# Fitting a nanobody to a bacterial DUF5615 protein

How can a binder cover greasy side chains while also satisfying the backbone groups and charges around them? That is the problem posed by this site on a bacterial DUF5615 domain-containing protein, where hydrophobic strands lie beside loops carrying acidic and basic residues.

Target sequence: MKLLFDENLSPKLVAALADVFPDSAHVDRAGLGSANDGTVWEYAREHGFTLVSKDSDFHEKSFLHGYPPKVIWIKRGNCTNKQIEMILRNKAEHIQAMINDPDAAFLILL

Starting nanobody: QVQLVESGGGSVQAGGSLRLSCAASGRTFDIHFTAWFRQAPGKERENVAVIAMLGGFTYYAESVKGRFTISRDNAKNTVYLQMNSLKPEDTAVYYCAASNSLTFKLKSTDQYDYWGQGTQVTVSS

Modelled complex:
């Protein structure tokens, strides 16, 4: 499973989580740093990414267009980059289960 | 553990409005999604609207977009469905449903662990 981290998350997460989420990317390094949410969403769909975002903007696209891509929505307030890394690492099996569930659209991480 | 009680149903002329309420009691702090479903006679139960209890997310079925509004008052553990511009095809039993899951499954009744008993909405021409 590979993750696409949106602009509100640190690009350092790609390397920090490469042992669990290989082939992950950040929108800045994928050439999408200025792209609108619709473009990011379509890129994730076309390239088989799971989107990771702190932003609620992707919820409308999930309902209008369905899945894929699936979305990980981080709603934990005031998180350090290390705390976000640890949440994603600790939930890796839960994330994989959500990705494999054909009915699941998104997962909230608190 | 969680009990849901709907109110606000009744009869109304086409073009009218109703507001449904879903009052939750019990261990409500674990509820992450609340939804309205409806079931007309001889039809399958269908999702009408969903709200995330932590905020930042709502969903509406295409048939009700622009006419229905879901909202929440977390202090009262209550979710509302404001139904405007009602049509005869909105006639159904309306159910409140709640989920303690952090994984959201689109339109699935299996998503929801708790269900109210339903309230009748009748829209006459």
């Amino acid at each position: 499973m590979k993750l696409l981290f949106d602009e509100n998350l640190s690009p350092k997460l790609v390397a920090a989580l490469a042992d669990v989420f290989p082939d992950s990317a950040h929108v800045d390094r994928a050439g999408l740093g200025s792209a609108n949410d619709g473009t990011v969403w379509e890129y994730a769909r076309e390239h088989g990414f799971t989107l990771v975002s702190k932003d609620s903007d992707f919820h409308e696209k999930s309902f209008l267009h369905g899945y894929p891509p699936k979305v990980i929505w981080i709603k934990r307030g005031n998180c350090t980059n290390k705390q976000i890394e640890m949440i994603l690492r600790n939930k890796a099996e839960h994330i994989q289960a959500m990705i494999n569930d054909p009915d699941a659209a998104f997962l909230i991480l608190l | 553990q969680v009990q849901l009680v709907e109110s606000g149903g009744g009869s109304v002329q086409a073009g009218g409005s109703l507001r449904l309420s879903c009052a939750a009691s019990g261990r409500t702090f674990d509820i992450h999604f609340t939804a309205w479903f409806r079931q007309a006679p001889g039809k399958e139960r269908e999702n009408v609207a969903v709200i995330a209890m932590l905020g930042g997310f709502t969903y509406y079925a295409e048939s009700v977009k622009g006419r229905f509004t879901i909202s929440r008052d977390n202090a009262k553990n209550t979710v509302y469905l404001q139904m405007n511009s009602l049509k005869p095809e909105d006639t159904a039993v309306y159910y409140c449903a709640a989920s303690n899951s952090l994984t959201f499954k689109l339109k699935s009744t299996d998503q929801y662990d708790y269900w109210g008993q339903g309230t009748q909405v009748t829209v006459s021409s």

All structures, and all verdicts on whether binding rises, falls or holds, come from computation rather than measurement. Residues are numbered sequentially along each chain, not by an antibody scheme.

Each design alters the running best, initially the starting nanobody, and is compared with it. Substitutions are always in the binder, whose binding loops are CDR1, CDR2 and CDR3.

## Design 1: F33Y, Y59L, L102Y, L106F

What follows from F33Y in CDR1, Y59L in CDR2, and L102Y and L106F in CDR3?

Prediction: Binding is predicted to weaken greatly, and the starting nanobody stays. Originally, binder F33 rests on target F106 and I108, binder L102 on target I108 and L110, and binder Y59 and L106 on target F63. The variant has no reliable pose, so contacts cannot show which substitution is responsible.

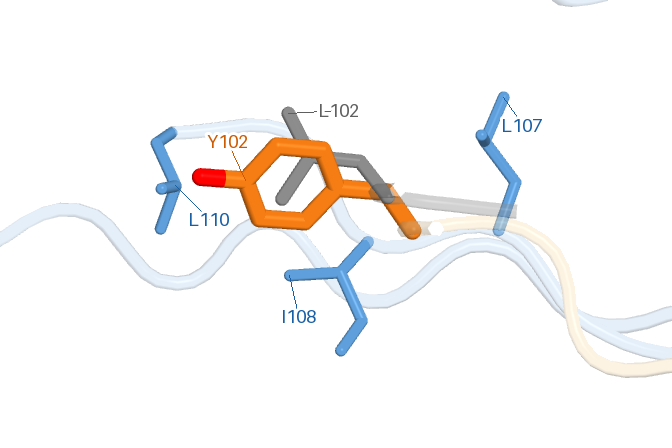
L102Y beside target L107, I108 and L110, with the old side chain gray, the new one orange and target residues blue. These views use one predicted model apiece and draw its polar contacts as dashes; the description keeps to bonds found in a majority of the models.

## Design 2: F33L, L102F, K105T, L106F

How does the binder fare with F33L, L102F, K105T and L106F?

Prediction: The result is a large predicted loss, so nothing is kept. Three hydrophobic side chains change shape, and threonine cannot reproduce binder K105's salt bridge to target D101. Any of these could matter, but the model again finds no dependable placement.

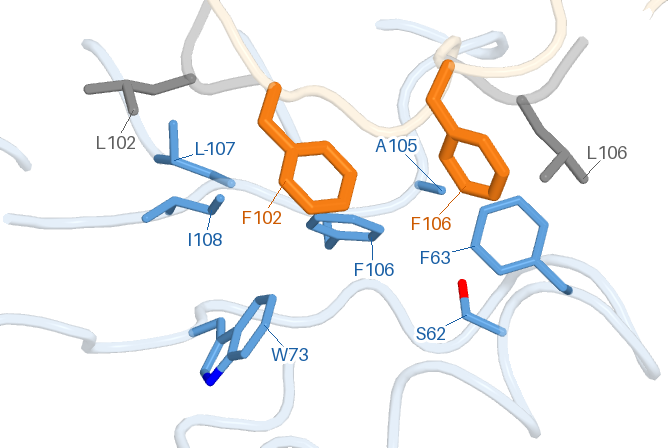
L102F and L106F, laid onto the earlier pose, near target F63, F106 and I108.

## Design 3: H32N, G56R, F57W, F104L

What happens when H32N in CDR1 joins G56R and F57W in CDR2 and F104L in CDR3?

Prediction: Predicted affinity increases, making this the running best. The pose shifts. Binder N32 settles against target I108, where histidine only grazed L110. Binder W57 retains target F106 and trades H59, F63 and W73 for W41 and A105, while binder R56, replacing a marginal glycine contact, only brushes target S62 and F63.

Binder L104 gives up target F63 but keeps the backbone hydrogen bonds to A105 and F106. The broader tryptophan may suit this hydrophobic surface, although no substitution is tested alone.

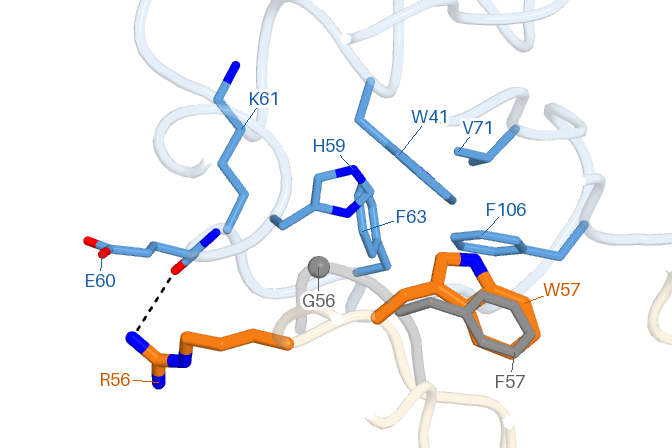
F57W and G56R near target W41, F63 and F106, with the old binder laid onto the new pose.

## Design 4: L54V, T58I, N100S, T103I

What do L54V and T58I in CDR2 do alongside N100S and T103I in CDR3?

Prediction: The set is expected to enhance affinity and is carried forward. Both threonines merely skimmed the target. Binder I58 now lies against target F63 and makes backbone hydrogen bonds to L64 and G66, while binder I103 nestles against target M98, A104 and L107. Isoleucine keeps threonine's branching without its hydroxyl, which plausibly suits these nonpolar neighbours.

Binder V54 adds target W73 and I108 to leucine's contact with K75. Binder position 100 makes no lasting contact in either form.

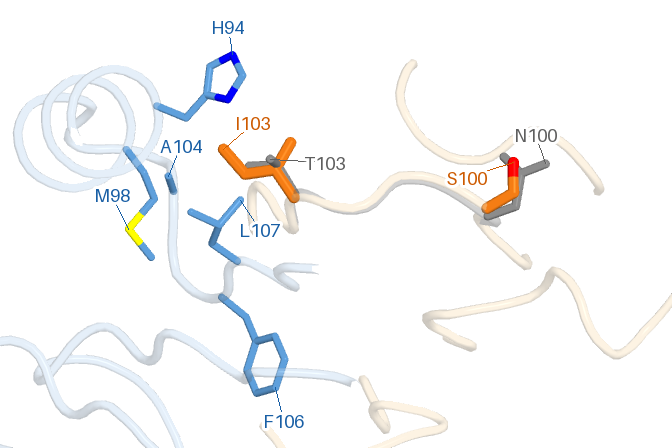
T103I and N100S, with target M98, A104 and L107.

## Design 5: F33R, I51M, G55N, R56N

What is the effect of combining F33R with I51M, G55N and R56N in CDR2?

Prediction: Predicted affinity decreases sharply, and design 4 remains the running best. In a shifted pose, binder R33 hydrogen-bonds to target H59 instead of covering F106 and I108. Binder N55 also bonds to that histidine. Binder R56 had come to lie along target E60, K61 and F63, but N56 has no steady partner, nor does M51. The new polar contacts apparently cannot repay the lost packing.

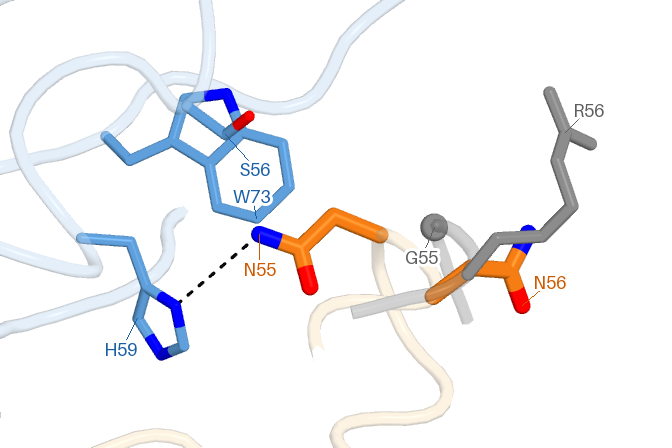
R56N and G55N near target S56, H59 and W73, with the old binder laid onto the new pose.

## Design 6: G55D, R56L, I58L, K105R

How does the interface respond to G55D, R56L, I58L and K105R?

Prediction: Predicted binding is about unchanged, and design 4 stays. Binder D55 leans on target S56, H59 and W73, where glycine had little contact. Binder L56 swaps arginine's contacts for target H59, binder L58 loses isoleucine's backbone bonds, and binder R105 preserves the salt bridge to target D101. Gains and losses may cancel.

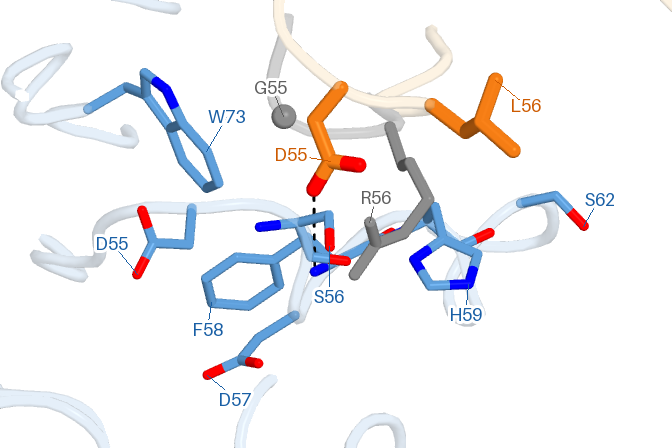
R56L and G55D near target S56, H59 and W73.

## Design 7: R56K, W57F, L104Y, L106K

What comes of R56K and W57F together with L104Y and L106K?

Prediction: These are expected to reduce affinity greatly and are dropped. Beforehand, binder W57 spans target W41, L64, G66, A105 and F106, binder L104 touches target F106, and binder L106 touches target Y67 and A105. A smaller ring and more polar side chains could disturb this packing, but without a credible pose the cause stays open.

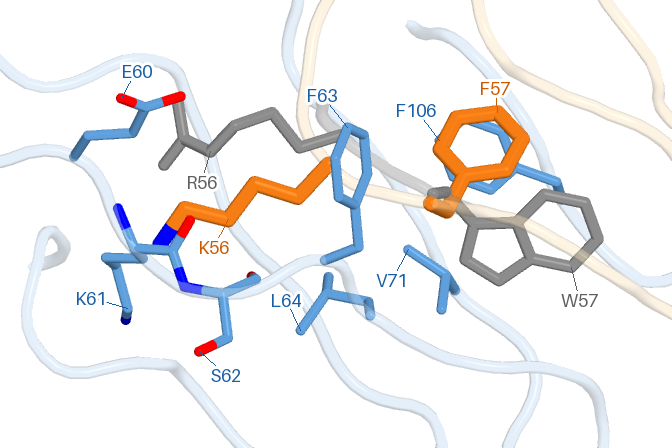
W57F and R56K, laid onto the earlier pose, near target E60, F63 and F106.

## Design 8: F33M

What does F33M do on its own?

Prediction: It is predicted to weaken binding greatly and is not kept. Phenylalanine sits against target F106 and I108, whereas methionine hardly reaches I108. Binder V54 also loses target W73. Methionine is hydrophobic too, so the ring's flat, rigid shape seems important. This may also help explain designs 1, 2 and 5, which all replace F33.

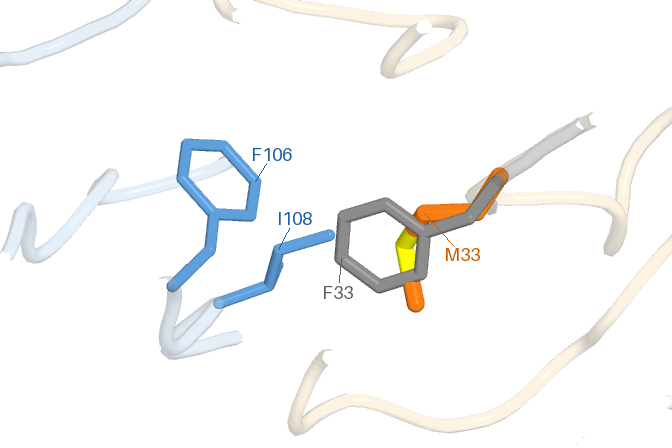
F33M beside target F106 and I108.

## Design 9: R56K

How does R56K behave in isolation?

Prediction: Predicted affinity holds roughly level, leaving design 4 in place. Lysine forms a salt bridge with target E60 but gives up arginine's contacts with K61, F63 and L64. The exchange appears even, suggesting that R56K alone does not account for design 7.

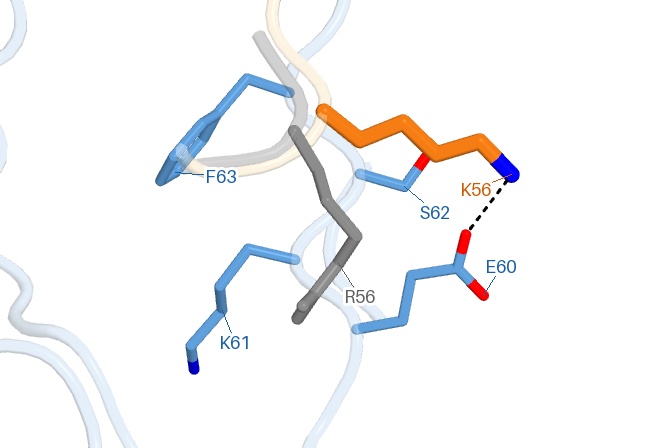
R56K beside target E60, K61, S62 and F63.

## Design 10: I103D

What happens with I103D in CDR3?

Prediction: There is a predicted loss, so isoleucine stays. Aspartate hydrogen-bonds to target H94 but abandons the packing on M98, A104 and L107. Binder Y59 gains target Y67, evidently without compensating. A carboxylate is costly to strip of water and probably fits poorly against this nonpolar patch.

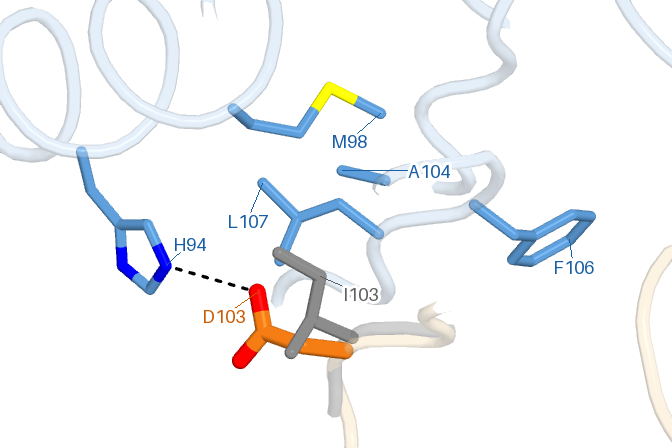
I103D among target H94, M98, A104 and L107.

## Design 11: V54R

What does V54R change in CDR2?

Prediction: It is predicted to strengthen binding, giving a new running best. Valine touched target W73, K75 and I108. Arginine keeps W73 and reaches target D55 and E60 to form salt bridges, while binder M53 gains target F63, W73 and F106. A long, positively charged side chain seems well suited to lying against a ring while reaching acids beyond it.

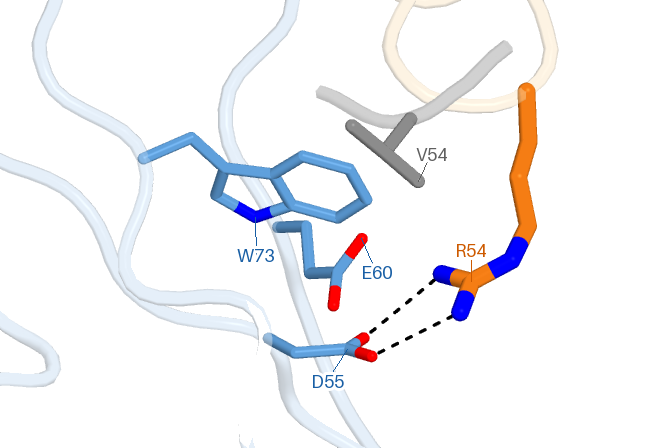
V54R with target D55, E60 and W73, the old binder laid onto the new pose.

## Design 12: N32D

What is the effect of N32D in CDR1?

Prediction: Predicted affinity decreases, and design 11 stays. Asparagine's hydrogen bond to target K75 becomes a salt bridge, and contact with I108 persists. The binder's CDR3 also gains hydrogen bonds to target D103. However, binder M53 loses target F63, W73 and F106, which may outweigh those additions. A promising charge pair has to be judged along with the whole interface.

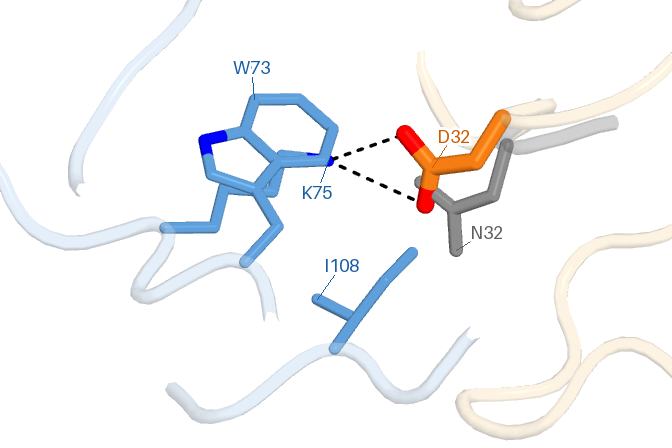
N32D beside target W73, K75 and I108.

## Design 13: S101R

How does S101R in CDR3 affect the complex?

Prediction: No clear change in binding is predicted, so serine is retained. Serine only grazes target I108, and arginine finds no stable partner. The added charge seems to have nothing to work with.

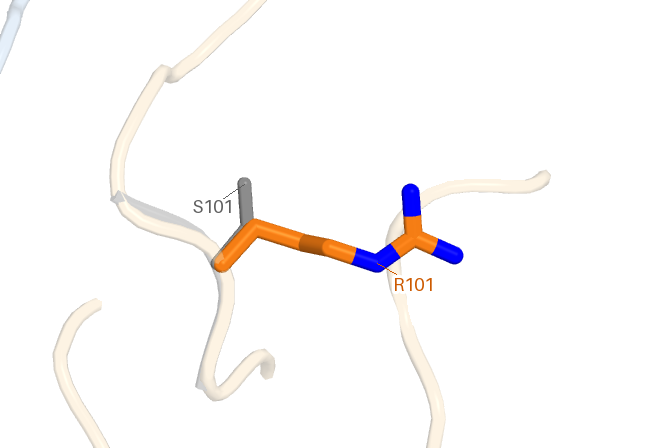
S101R, with no target residue close enough to be drawn.

## Design 14: R54D, W57F, L102P, I103T

What results from R54D, W57F, L102P and I103T together?

Prediction: A large predicted loss leaves design 11 as the running best. Binder D54 still touches target W73 but cannot bridge to the acidic D55 and E60. Binder F57 keeps only target F106 from tryptophan's broad footprint. Binder P102 retains the backbone bond to target I108 without leucine's packing, and binder T103 only skims isoleucine's patch. Each loses contacts, so their shares cannot be separated.

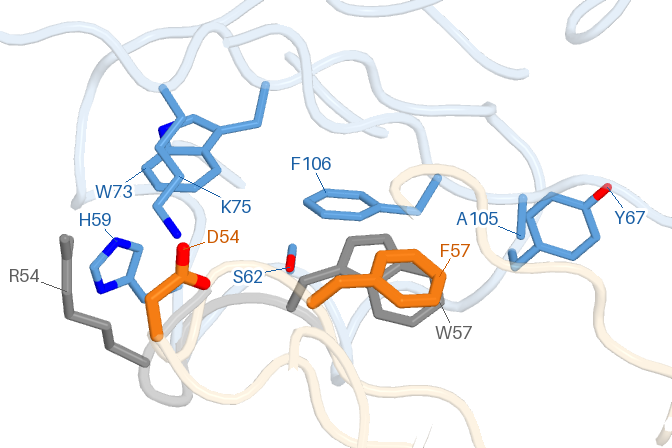
W57F and R54D near target W73, K75 and F106.

## Design 15: K105R

What does K105R do alone?

Prediction: It is expected to leave affinity about the same and is not adopted. Both side chains form a salt bridge with target D101 and rest against D103 and A104. Either long cation appears to serve.

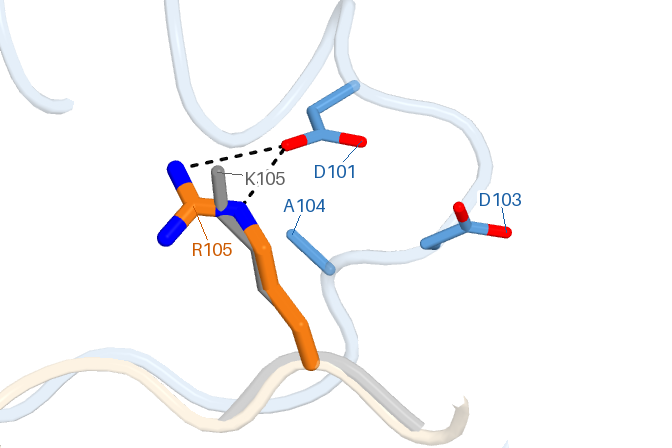
K105R beside target D101, D103 and A104.

## Design 16: F33S

How does the running best respond to F33S?

Prediction: Predicted affinity decreases steeply, and phenylalanine stays. Small, polar serine loses the packing on target F106 and I108. Binder W57 also loses target V71, and binder R54 comes close to the like-charged target K75. The ring may therefore help seat its neighbours.

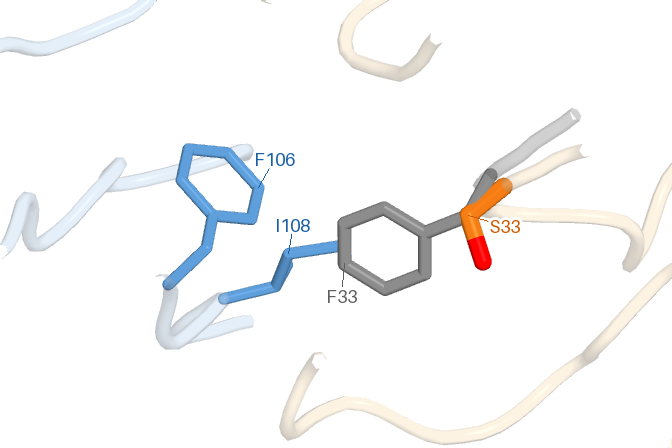
F33S beside target F106 and I108.

## What this target wants from a binder

Design 11 is the best overall, with a confidently modelled interface and a large predicted gain over the start. It carries H32N, L54R, G56R, F57W, T58I, N100S, T103I and F104L.

Final sequence: QVQLVESGGGSVQAGGSLRLSCAASGRTFDINFTAWFRQAPGKERENVAVIAMRGRWIYYAESVKGRFTISRDNAKNTVYLQMNSLKPEDTAVYYCAASSSLILKLKSTDQYDYWGQGTQVTVSS

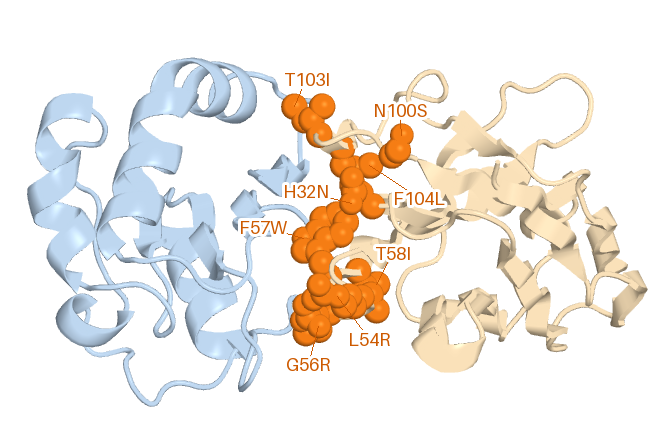
The final complex, with the target pale blue, the binder pale orange and side chains that differ from the start as orange spheres.

The predictions favor a hydrophobic centre. Binder F33 covers target F106 and I108, and every design replacing it fares far worse. Binder I103 suits target M98, A104 and L107. Binder M53, W57, I58, L102, L104 and L106 extend the packing, though none is varied alone. Backbone hydrogen bonds tie CDR3 to the target's A105 to I108 strand and CDR2 to target F63 and G66.

Around that centre, they favor arginine at binder position 54, facing target D55 and E60, and neutral asparagine at binder position 32, beside target K75. Lysine and arginine serve about equally at binder positions 56 and 105, while added charge at 101 brings no predicted benefit. They disfavor replacing the binder's F33 ring, putting aspartate at 32 or 103, and trading nonpolar packing for a new polar contact.